Side-chain swaps in an antibody Fv designed against ribonuclease P protein component 2

The target was ribonuclease P protein component 2 from a Candidatus Bathyarchaeota archaeon: MPVRGTGRRYLAISLDGGDAYSEQEVSDALYQAVRELFGYFGVSGLQPRLIEYDEETRKGIVRCSRSHTREMRAALALITEISNNDAAVRVTGASGTIKSLKANAASK

The starting binder was an antibody Fv: VH: QVQLVESGGGVVQPGGSLRLSCAASGFTFSLSAMHWVRQVPGKGLEWVAIIIQLFNPQYYADSVQGRFTISRDNSKKTLFLRMNSLRAEDTAVYYCAKGILGAQAMEYWGQGTLVTVSS VL: DIQMTQSPSTLSASVGDRVTITCRASQGIYDYLAWYQQKPGKAPKLLIYKASTLQSGVPSRFSGSGSGTEFTLTITSLQPEDFATYYCQQYYEGYTFGQGTKVEIK

Predicted structure:
């Protein structure tokens, strides 16, 4: 059997609605959304991580397993609140590298 | 009304194979995580496997990893457990169960099917 | 693996009694805990999930409490139909059941 790959996917995100949220609050909401939709094994397989988040611009980068990108998008779409305040998460880009994500955002 | 009906149990020799089926109705099958859980008669419950909704990833208890395969046919609303290399310790009543969204706890259970592995 | 330990293993009670069953996890599981009832010859039935959320259709005499490592199922007025074995189950890391508590009606 071939050795399992560890491919990564990076999703650029933007938060809409609600108050300003800390990086930790966004990270917790991300984890909770994956957990709610897919349970413990879903978290283990998707390996969701908030790589960075800018509280002023409400933009960030989420990393997940490349083979589970669709599940990650589904979980992000289910976020409707953070810390009991209305919130929504939009995915604004996807790439295999953070450099490519940031290059695309700069060209806008 | 939710119904889950297991079938395919029986007596098999050690090293043998069986395929269990679980017919589901009364809920949106394709959007539900599904489990197999077993119970040695007169003993406690042991989780066996899960198949998660949407993209169907599968996970197994260590005791069955590599020998059992969980699968589903969403068009027929049927859950399966293929059991290979059966051992005496696999003797149990096998239940299928529907996971609850947000918790993955086992919301509805079938009545079970008995698998006996003996010489 | 997270081990779940129930106490007592067997409990004798009369109709109308308040019954308490405890469940301990070998590590913190937050509130990722469910309780099941199983009557002889029947499949288990979900009573409570997320430690304290009562499943639809379950009588209000059942309640759950606890978080972290220690959890309690309470029946406030035991009925004849409550004769059963009760299992706790964690779903924080994998799925692990307690060994069960048999409630016998005197």
């Amino acid at each position: 059997m071939p050795v399992r790959g560890t491919g990564r996917r990076y999703l650029a995100i933007s938060l809409d609605g609600g108050d300003a949220y800390s990086e930790q609050e966004v990270s917790d909401a991300l984890y909770q959304a994956v957990r709610e939709l897919f349970g413990y094994f879903g978290v283990s397989g998707l390996q969701p991580r908030l790589i960075e988040y800018d509280e002023e611009t409400r933009k960030g980068i989420v990393r997940c397993s490349r083979s589970h990108t669709r599940e990650m998008r589904a979980a992000l779409a289910l976020i409707t609140e953070i810390s009991n305040n209305d919130a929504a998460v939009r995915v604004t880009g996807a790439s295999g590298t953070i450099k490519s994500l940031k290059a695309n955002a700069a060209s806008k | 009304q939710v119904q889950l009906v297991e079938s395919g149990g029986g007596v098999v020799q050690p090293g043998g194979s069986l395929r269990l089926s679980c017919a589901a109705s009364g809920f949106t099958f394709s959007l539900s995580a599904m489990h197999w859980v077993r119970q040695v008669p007169g003993k406690g419950l042991e989780w066996v496997a899960i198949i998660i909704q949407l993209f169907n990833p599968q996970y197994y208890a260590d005791s069955v990893q590599g020998r059992f395969t969980i699968s589903r046919d969403n068009s027929k609303k049927t859950l399966f457990l293929r059991m290979n290399s059966l051992r005496a310790e696999d003797t149990a009543v096998y239940y299928c169960a529907k996971g609850i969204l947000g918790a993955q706890a086992m919301e509805y259970w079938g009545q079970g099917t008995l698998v006996t592995v003996s010489s | 693996d997270i081990q779940m330990t129930q106490s007592p293993s067997t409990l004798s009670a009369s109709v109308g009694d308040r019954v308490t069953i405890t469940c301990r996890a070998s590590q913190g599981i937050y509130d990722y805990l469910a309780w099941y009832q199983q009557k002889p010859g029947k499949a288990p039935k979900l009573l409570i999930y997320k430690a304290s959320t009562l499943q639809s259709g379950v009588p209000s005499r059942f309640s759950g409490s606890g978080s972290g490592t220690e959890f309690t199922l309470t029946i406030t007025s035991l009925q004849p139909e409550d004769f059963a074995t009760y299992y706790c189950q964690q779903y924080y890391e994998g799925y692990t059941f307690g060994q069960g508590t048999k409630v016998e009606i005197k």

Binder residues are labelled HC (heavy chain) or LC (light chain) and numbered sequentially along each chain; unlabelled residues belong to the target. All structures and binding outcomes described here were computed rather than measured.

The site was largely helical, comprising a stretch from Q32 to F41 and another from S67 to T80. In the starting model, HC W47, HC I50, HC Y59 and LC Y95 gathered around F41. Within CDR-H2, HC I52 and HC L54 lay against F38, HC Q53 hydrogen-bonded to the L37 backbone, and HC F55 rested on R70 and E71. HC Q104 covered G39, LC Y32, LC Y91 and LC Y92 engaged R35, and LC E93 met Y40. This design was the first lead.

Step 1. In simulations of the complex, the HC G102→R variant was predicted to bind less favorably than the current lead. The CDR-H3 glycine had only grazed E36. An arginine might have paired with that acid, but the variant could not be placed reliably on the target, so the contacts offered no explanation.

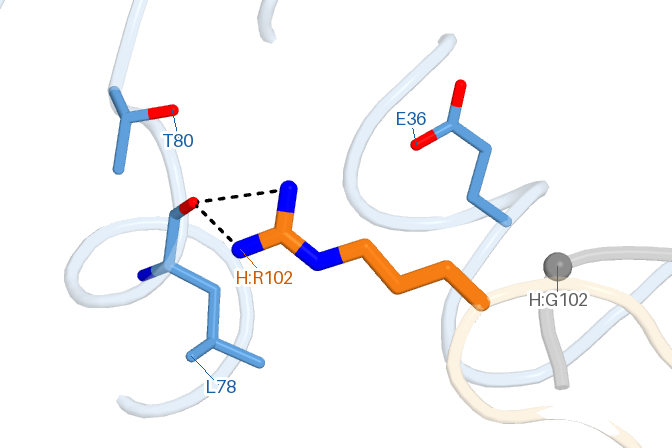
HC G102→R near E36, L78 and T80, with the old side chain in gray, the new one in orange and target residues in blue. Here and below, any dashes link polar atoms that lie close in one sampled model; the description keeps to bonds found in a majority of the models.

Step 2. Predicted binding by the HC Y59→V + HC G102→K variant trailed that of the current lead. The tyrosine had leaned on F41 and hydrogen-bonded to its backbone. Valine is shorter and lacks the hydroxyl, but with the binding geometry uncertain and the lysine added alongside, neither swap could be blamed alone.

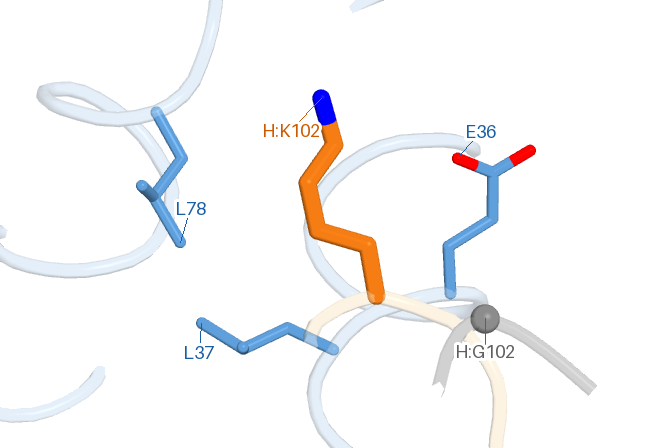
HC G102→K beside target residues E36, L37 and L78.

Step 3. Once HC I52→F was made, the binder was predicted to grip the target more tightly than the current lead did. The phenylalanine kept the isoleucine's contact with F38 and extended to G39, while HC Q53 gained packing against L37 and HC P57 against F38. A broad ring plausibly suited the backbone left exposed at a glycine. This variant became the current lead.

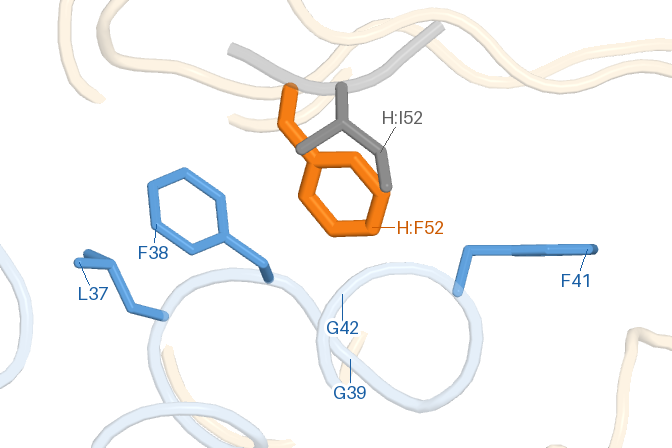
HC I52→F with target residues L37, F38, G39 and F41.

Step 4. HC F55→Q + HC Y59→Q sent predicted binding far down against the current lead. The two CDR-H2 rings had covered R70 and E71, and F41, respectively. No dependable arrangement emerged with the glutamines. Trading aromatic surface for flexible amides probably cost packing, although each swap's share was unknown.

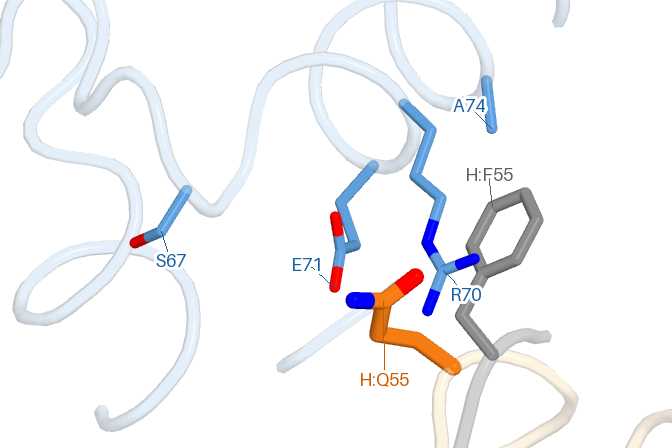
HC F55→Q, laid onto the earlier design's pose, near S67, R70, E71 and A74.

Step 5. The HC I50→M + HC F55→E variant was assessed next, and its computed binding was far weaker than that of the current lead. HC I50 had by now only brushed F41, whereas HC F55 lay across R70 and E71. A glutamate there might have been repelled by E71, but the complex was too uncertain to confirm this or to clear the methionine.

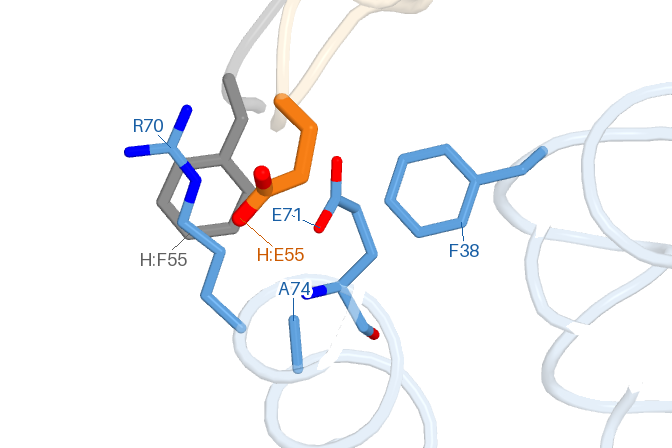
HC F55→E, superimposed on the earlier design's pose, near F38, R70, E71 and A74.

Step 6. Relative to the current lead, HC P57→R + HC G102→R made the modelled interaction stronger. Where proline had touched F38, HC R57 formed a salt bridge with E71, lay against H68 and hydrogen-bonded to the S67 backbone. HC R102 formed a salt bridge with E36 and reached L78, bonding to its backbone. HC Q104 gained a hydrogen bond to the G39 backbone and LC Y32 one to Q32, although CDR-H2 lost some packing at L37 and G39. Because HC G102→R alone had hurt in step 1, any benefit from it apparently depended on HC R57, HC F52 or both. Both swaps were carried forward.

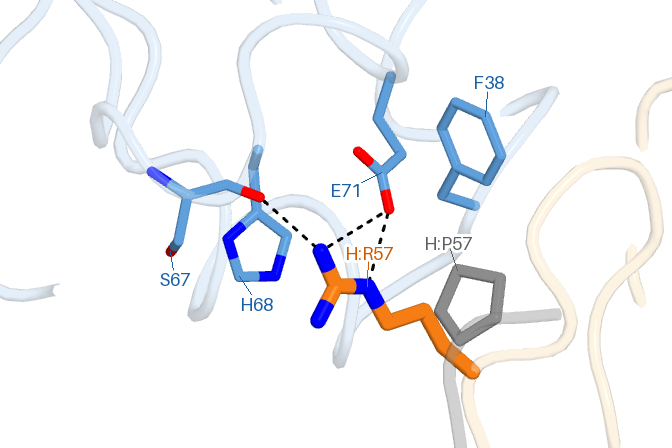
HC P57→R among target residues F38, S67, H68 and E71.

Step 7. In simulations, the HC L54→Y variant was predicted to bind far less favorably than the current lead. The tyrosine retained the leucine's contact with F38 and added L37, but HC Q53 lost its bond to the L37 backbone and HC R102 lost its hold on L78. The bulkier ring seemed to gain packing at the expense of other residues' hydrogen bonds.

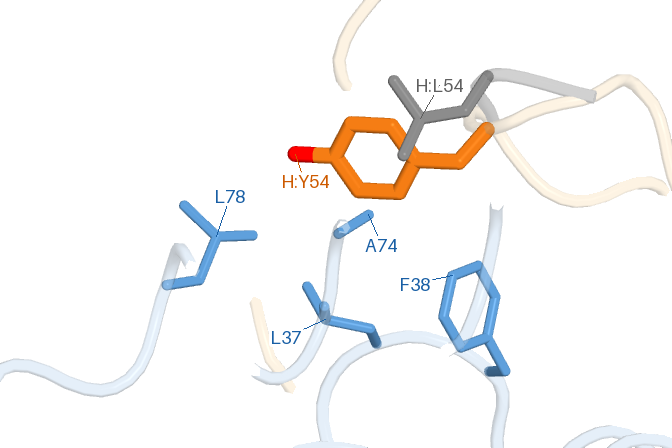
HC L54→Y with target residues L37, F38, A74 and L78.

Step 8. Computed binding by the HC F52→Y + HC Q53→L variant fell short of the current lead's. The tyrosine kept the ring contacts with F38 and F41, reached G39 and bonded to the F38 backbone. The leucine packed against L37 and F38 but could not replace the glutamine's hydrogen bond to L37, and HC Q104 lost its bond to G39. These polar losses may have outweighed the gains.

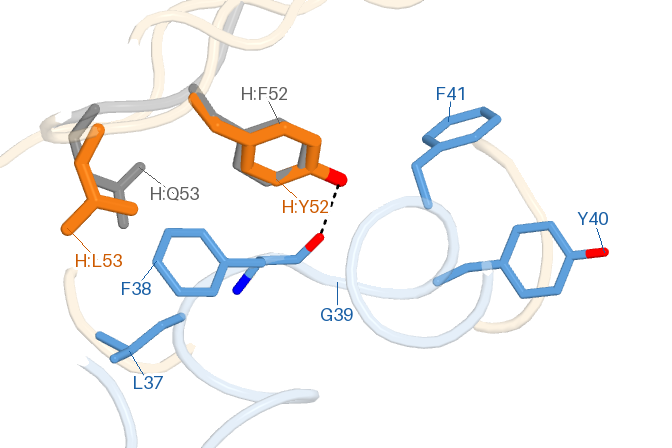
HC F52→Y + HC Q53→L along the target stretch from L37 to F41.

Step 9. Once HC R57→Y + LC Y32→T was introduced, the binder was predicted to hold the target far more loosely than the current lead did. HC Y57 engaged H68 but gave up the links to E71 and S67. In CDR-L1, the short threonine lost the bond to Q32 and scarcely reached R35. HC R102 also lost its salt bridge with E36, so weaker charge pairing was a likely contributor.

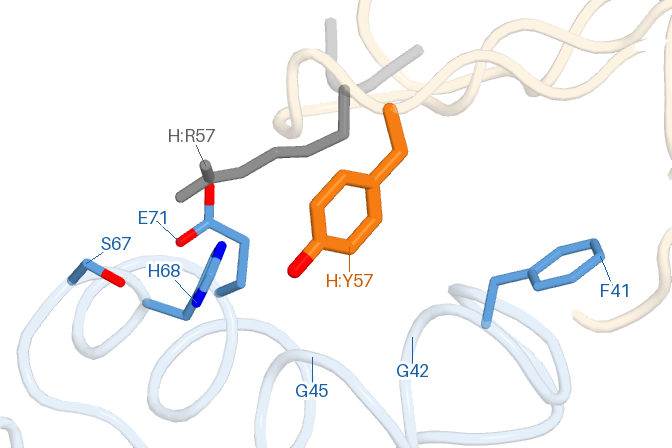
HC R57→Y near target residues F41, S67, H68 and E71.

Step 10. HC Q104→N + LC Y92→N brought predicted binding sharply down from that of the current lead. The shorter amide of HC N104 bonded to the backbone at R35 and E36 instead of E36 and G39. In CDR-L3, LC N92 kept the backbone bond to R35 and added a side-chain bond, but lost the ring's packing. Hydrogen bonding apparently did not make up for lost reach, lost surface or both.

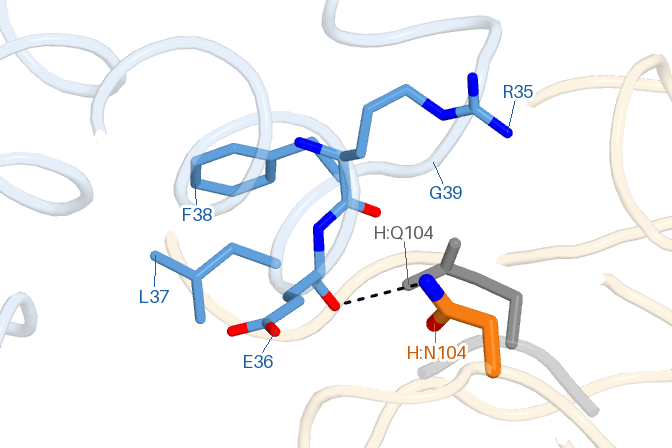
HC Q104→N beside the target stretch from R35 to G39.

Step 11. For the HC F52→Y + HC A103→F variant, modelled binding was far weaker than that of the current lead. The tyrosine again bonded to the F38 backbone but now left F41, while HC F103, like the alanine, merely skimmed E36. HC Q104 exchanged its bonds to E36 and G39 for one to L37. Both variants containing HC Y52 thus disturbed HC Q104, hinting that the hydroxyl was poorly accommodated, though it was never tested alone.

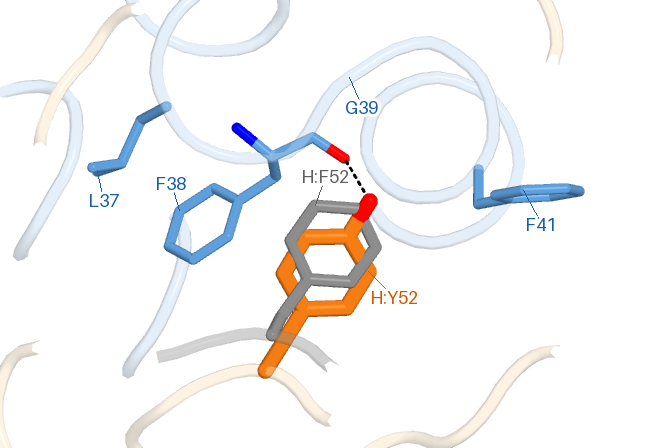
HC F52→Y with target residues L37, F38, G39 and F41.

Step 12. Relative to the current lead, HC Y59→F made the predicted interaction neither appreciably stronger nor weaker. The phenylalanine sat against F41 as the tyrosine had, suggesting that the hydroxyl was dispensable in this background. The lead kept its tyrosine.

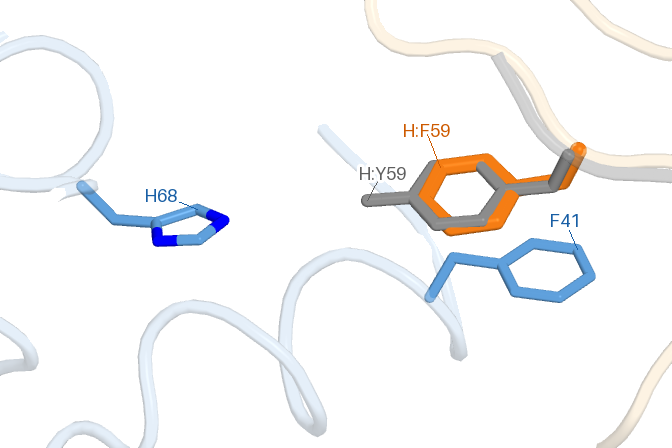
HC Y59→F beside target residues F41 and H68.

Step 13. In the simulated complex, the HC R57→Y + HC Y59→Q variant was predicted to bind much less favorably than the current lead. Both new side chains touched F41, but the arginine's contacts with S67, H68 and E71 were gone, as was the ring at HC position 59. A new salt bridge between LC K50 and E36 evidently did not compensate.

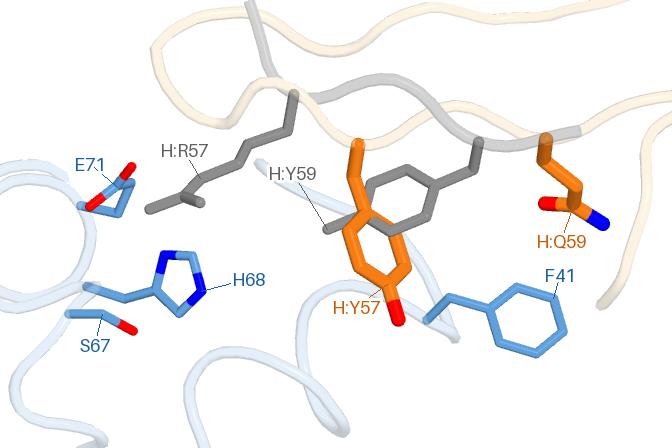
HC R57→Y + HC Y59→Q with target residues F41, S67, H68 and E71.

Step 14. Predicted binding by the HC R57→N + HC Q104→N variant lagged far behind that of the current lead. HC N57 offered E71 a hydrogen bond in place of the salt bridge and no longer engaged S67 or H68. HC N104 lost the glutamine's bonds to the E36 and G39 backbone, making only glancing contact. Both asparagines were probably too short for these positions.

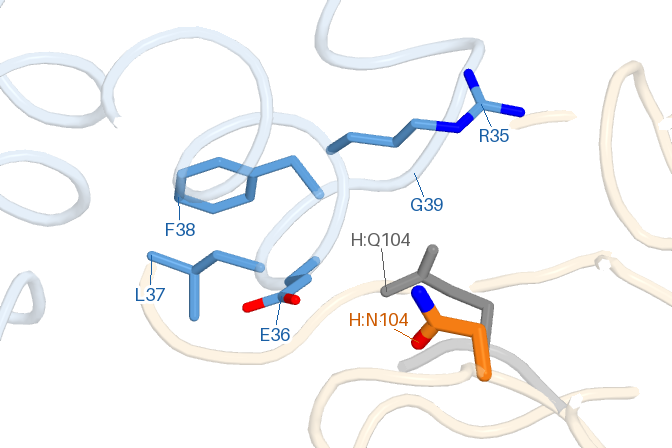
HC Q104→N near target residues R35, E36 and G39.

Step 15. With HC Y59→M + LC Y92→K in place, the binder was expected to grip far more loosely than the current lead. The tyrosines had rested on F41 and R35, respectively, and the variant found no convincing orientation. Loss of either ring, or repulsion between the lysine and R35, could have been responsible.

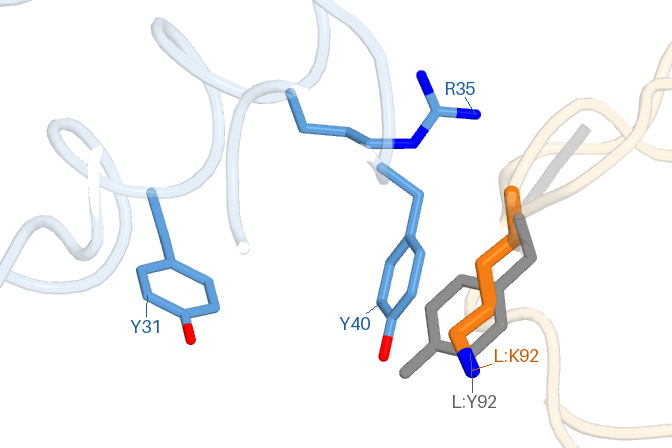
LC Y92→K near target residues Y31, R35 and Y40.

Step 16. HC F55→M + LC G94→A moved predicted binding up from that of the current lead. The methionine lay on R70 and E71 as the phenylalanine had, and the alanine lightly touched F41 where the glycine had grazed Y40. HC L54 shifted from F38 to R70 and E71, while HC Q53 gained contact with F38. A flexible nonpolar chain may have let CDR-H2 settle, or the alanine may have steadied CDR-L3; the effects were not separated. Both swaps entered the lead.

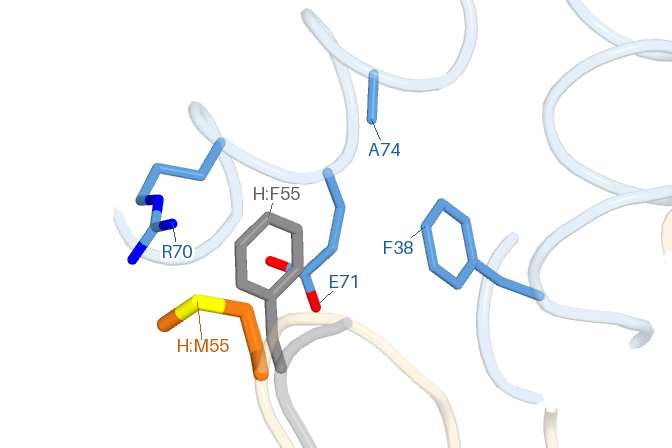
HC F55→M with target residues F38, R70, E71 and A74.

Step 17. When the HC R57→K variant was assessed, its computed binding was far weaker than that of the current lead. The arginine had hydrogen-bonded to H68 and the S67 backbone while pairing with E71, whereas the lysine hardly reached H68. Since the charge was unchanged, this single swap suggested that the length and branched hydrogen-bonding group of arginine mattered.

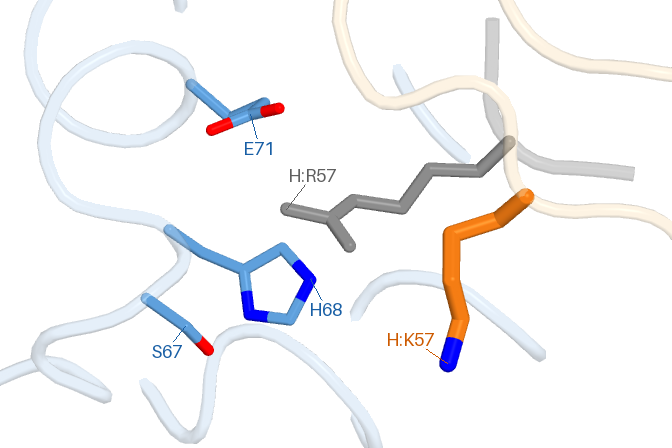
HC R57→K beside target residues S67, H68 and E71.

Step 18. Relative to the current lead, HC R102→F + LC Y95→D made the modelled interaction far weaker. Phenylalanine could not reproduce the arginine's salt bridge with E36 or its bond to the L78 backbone, and aspartate put a charge where a ring had met F41. Either change was plausibly costly, but no trustworthy geometry was obtained.

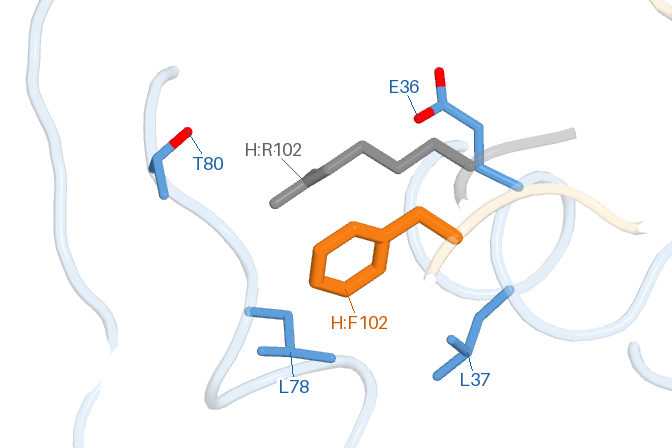
HC R102→F near target residues E36, L37, L78 and T80.

The best design overall came from step 16 and carried HC I52→F + HC F55→M + HC P57→R + HC G102→R + LC G94→A. It was predicted to bind far better than the starting Fv, and its interface was modelled with confidence.

Its sequence was: VH: QVQLVESGGGVVQPGGSLRLSCAASGFTFSLSAMHWVRQVPGKGLEWVAIIFQLMNRQYYADSVQGRFTISRDNSKKTLFLRMNSLRAEDTAVYYCAKGILRAQAMEYWGQGTLVTVSS VL: DIQMTQSPSTLSASVGDRVTITCRASQGIYDYLAWYQQKPGKAPKLLIYKASTLQSGVPSRFSGSGSGTEFTLTITSLQPEDFATYYCQQYYEAYTFGQGTKVEIK

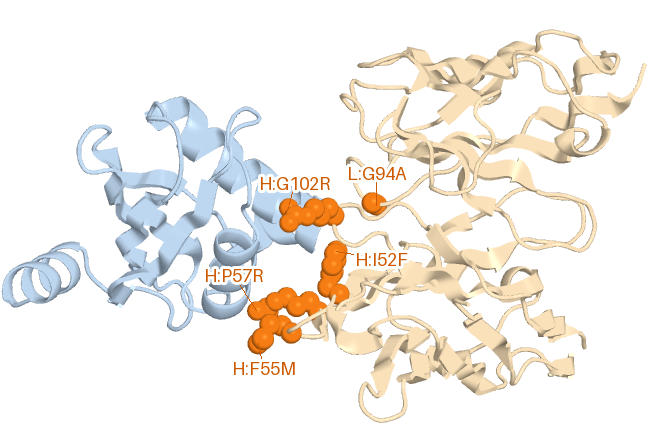
The whole final complex, with the target in pale blue, the binder in pale orange and side chains that differ from the start as orange spheres.

Taken together, the predictions favored a binder that covered F38 and F41 with aromatic rings and met the acids E71 and E36 with arginines. The clearest evidence, from single swaps, supported phenylalanine over isoleucine at HC 52, arginine over lysine at HC 57, and either tyrosine or phenylalanine at HC 59. Arginine at HC 102 linked E36 and L78, but was favored only in the company of HC F52 and HC R57. Paired swaps pointed more tentatively to a nonpolar side chain at HC 55, best as methionine together with LC A94, to glutamines at HC 53 and HC 104 that reached the target backbone, and to the rings of LC Y32 and LC Y92 at R35 and LC Y95 at F41.

The predictions disfavored every replacement tried for HC R57 and a bulky tyrosine at HC 54. Within pairs, they also disfavored tyrosine at HC 52, a shorter amide at HC 104, and polar or charged substitutes for the interface rings. Extra packing was not favored where it came at the cost of hydrogen bonds to the target backbone.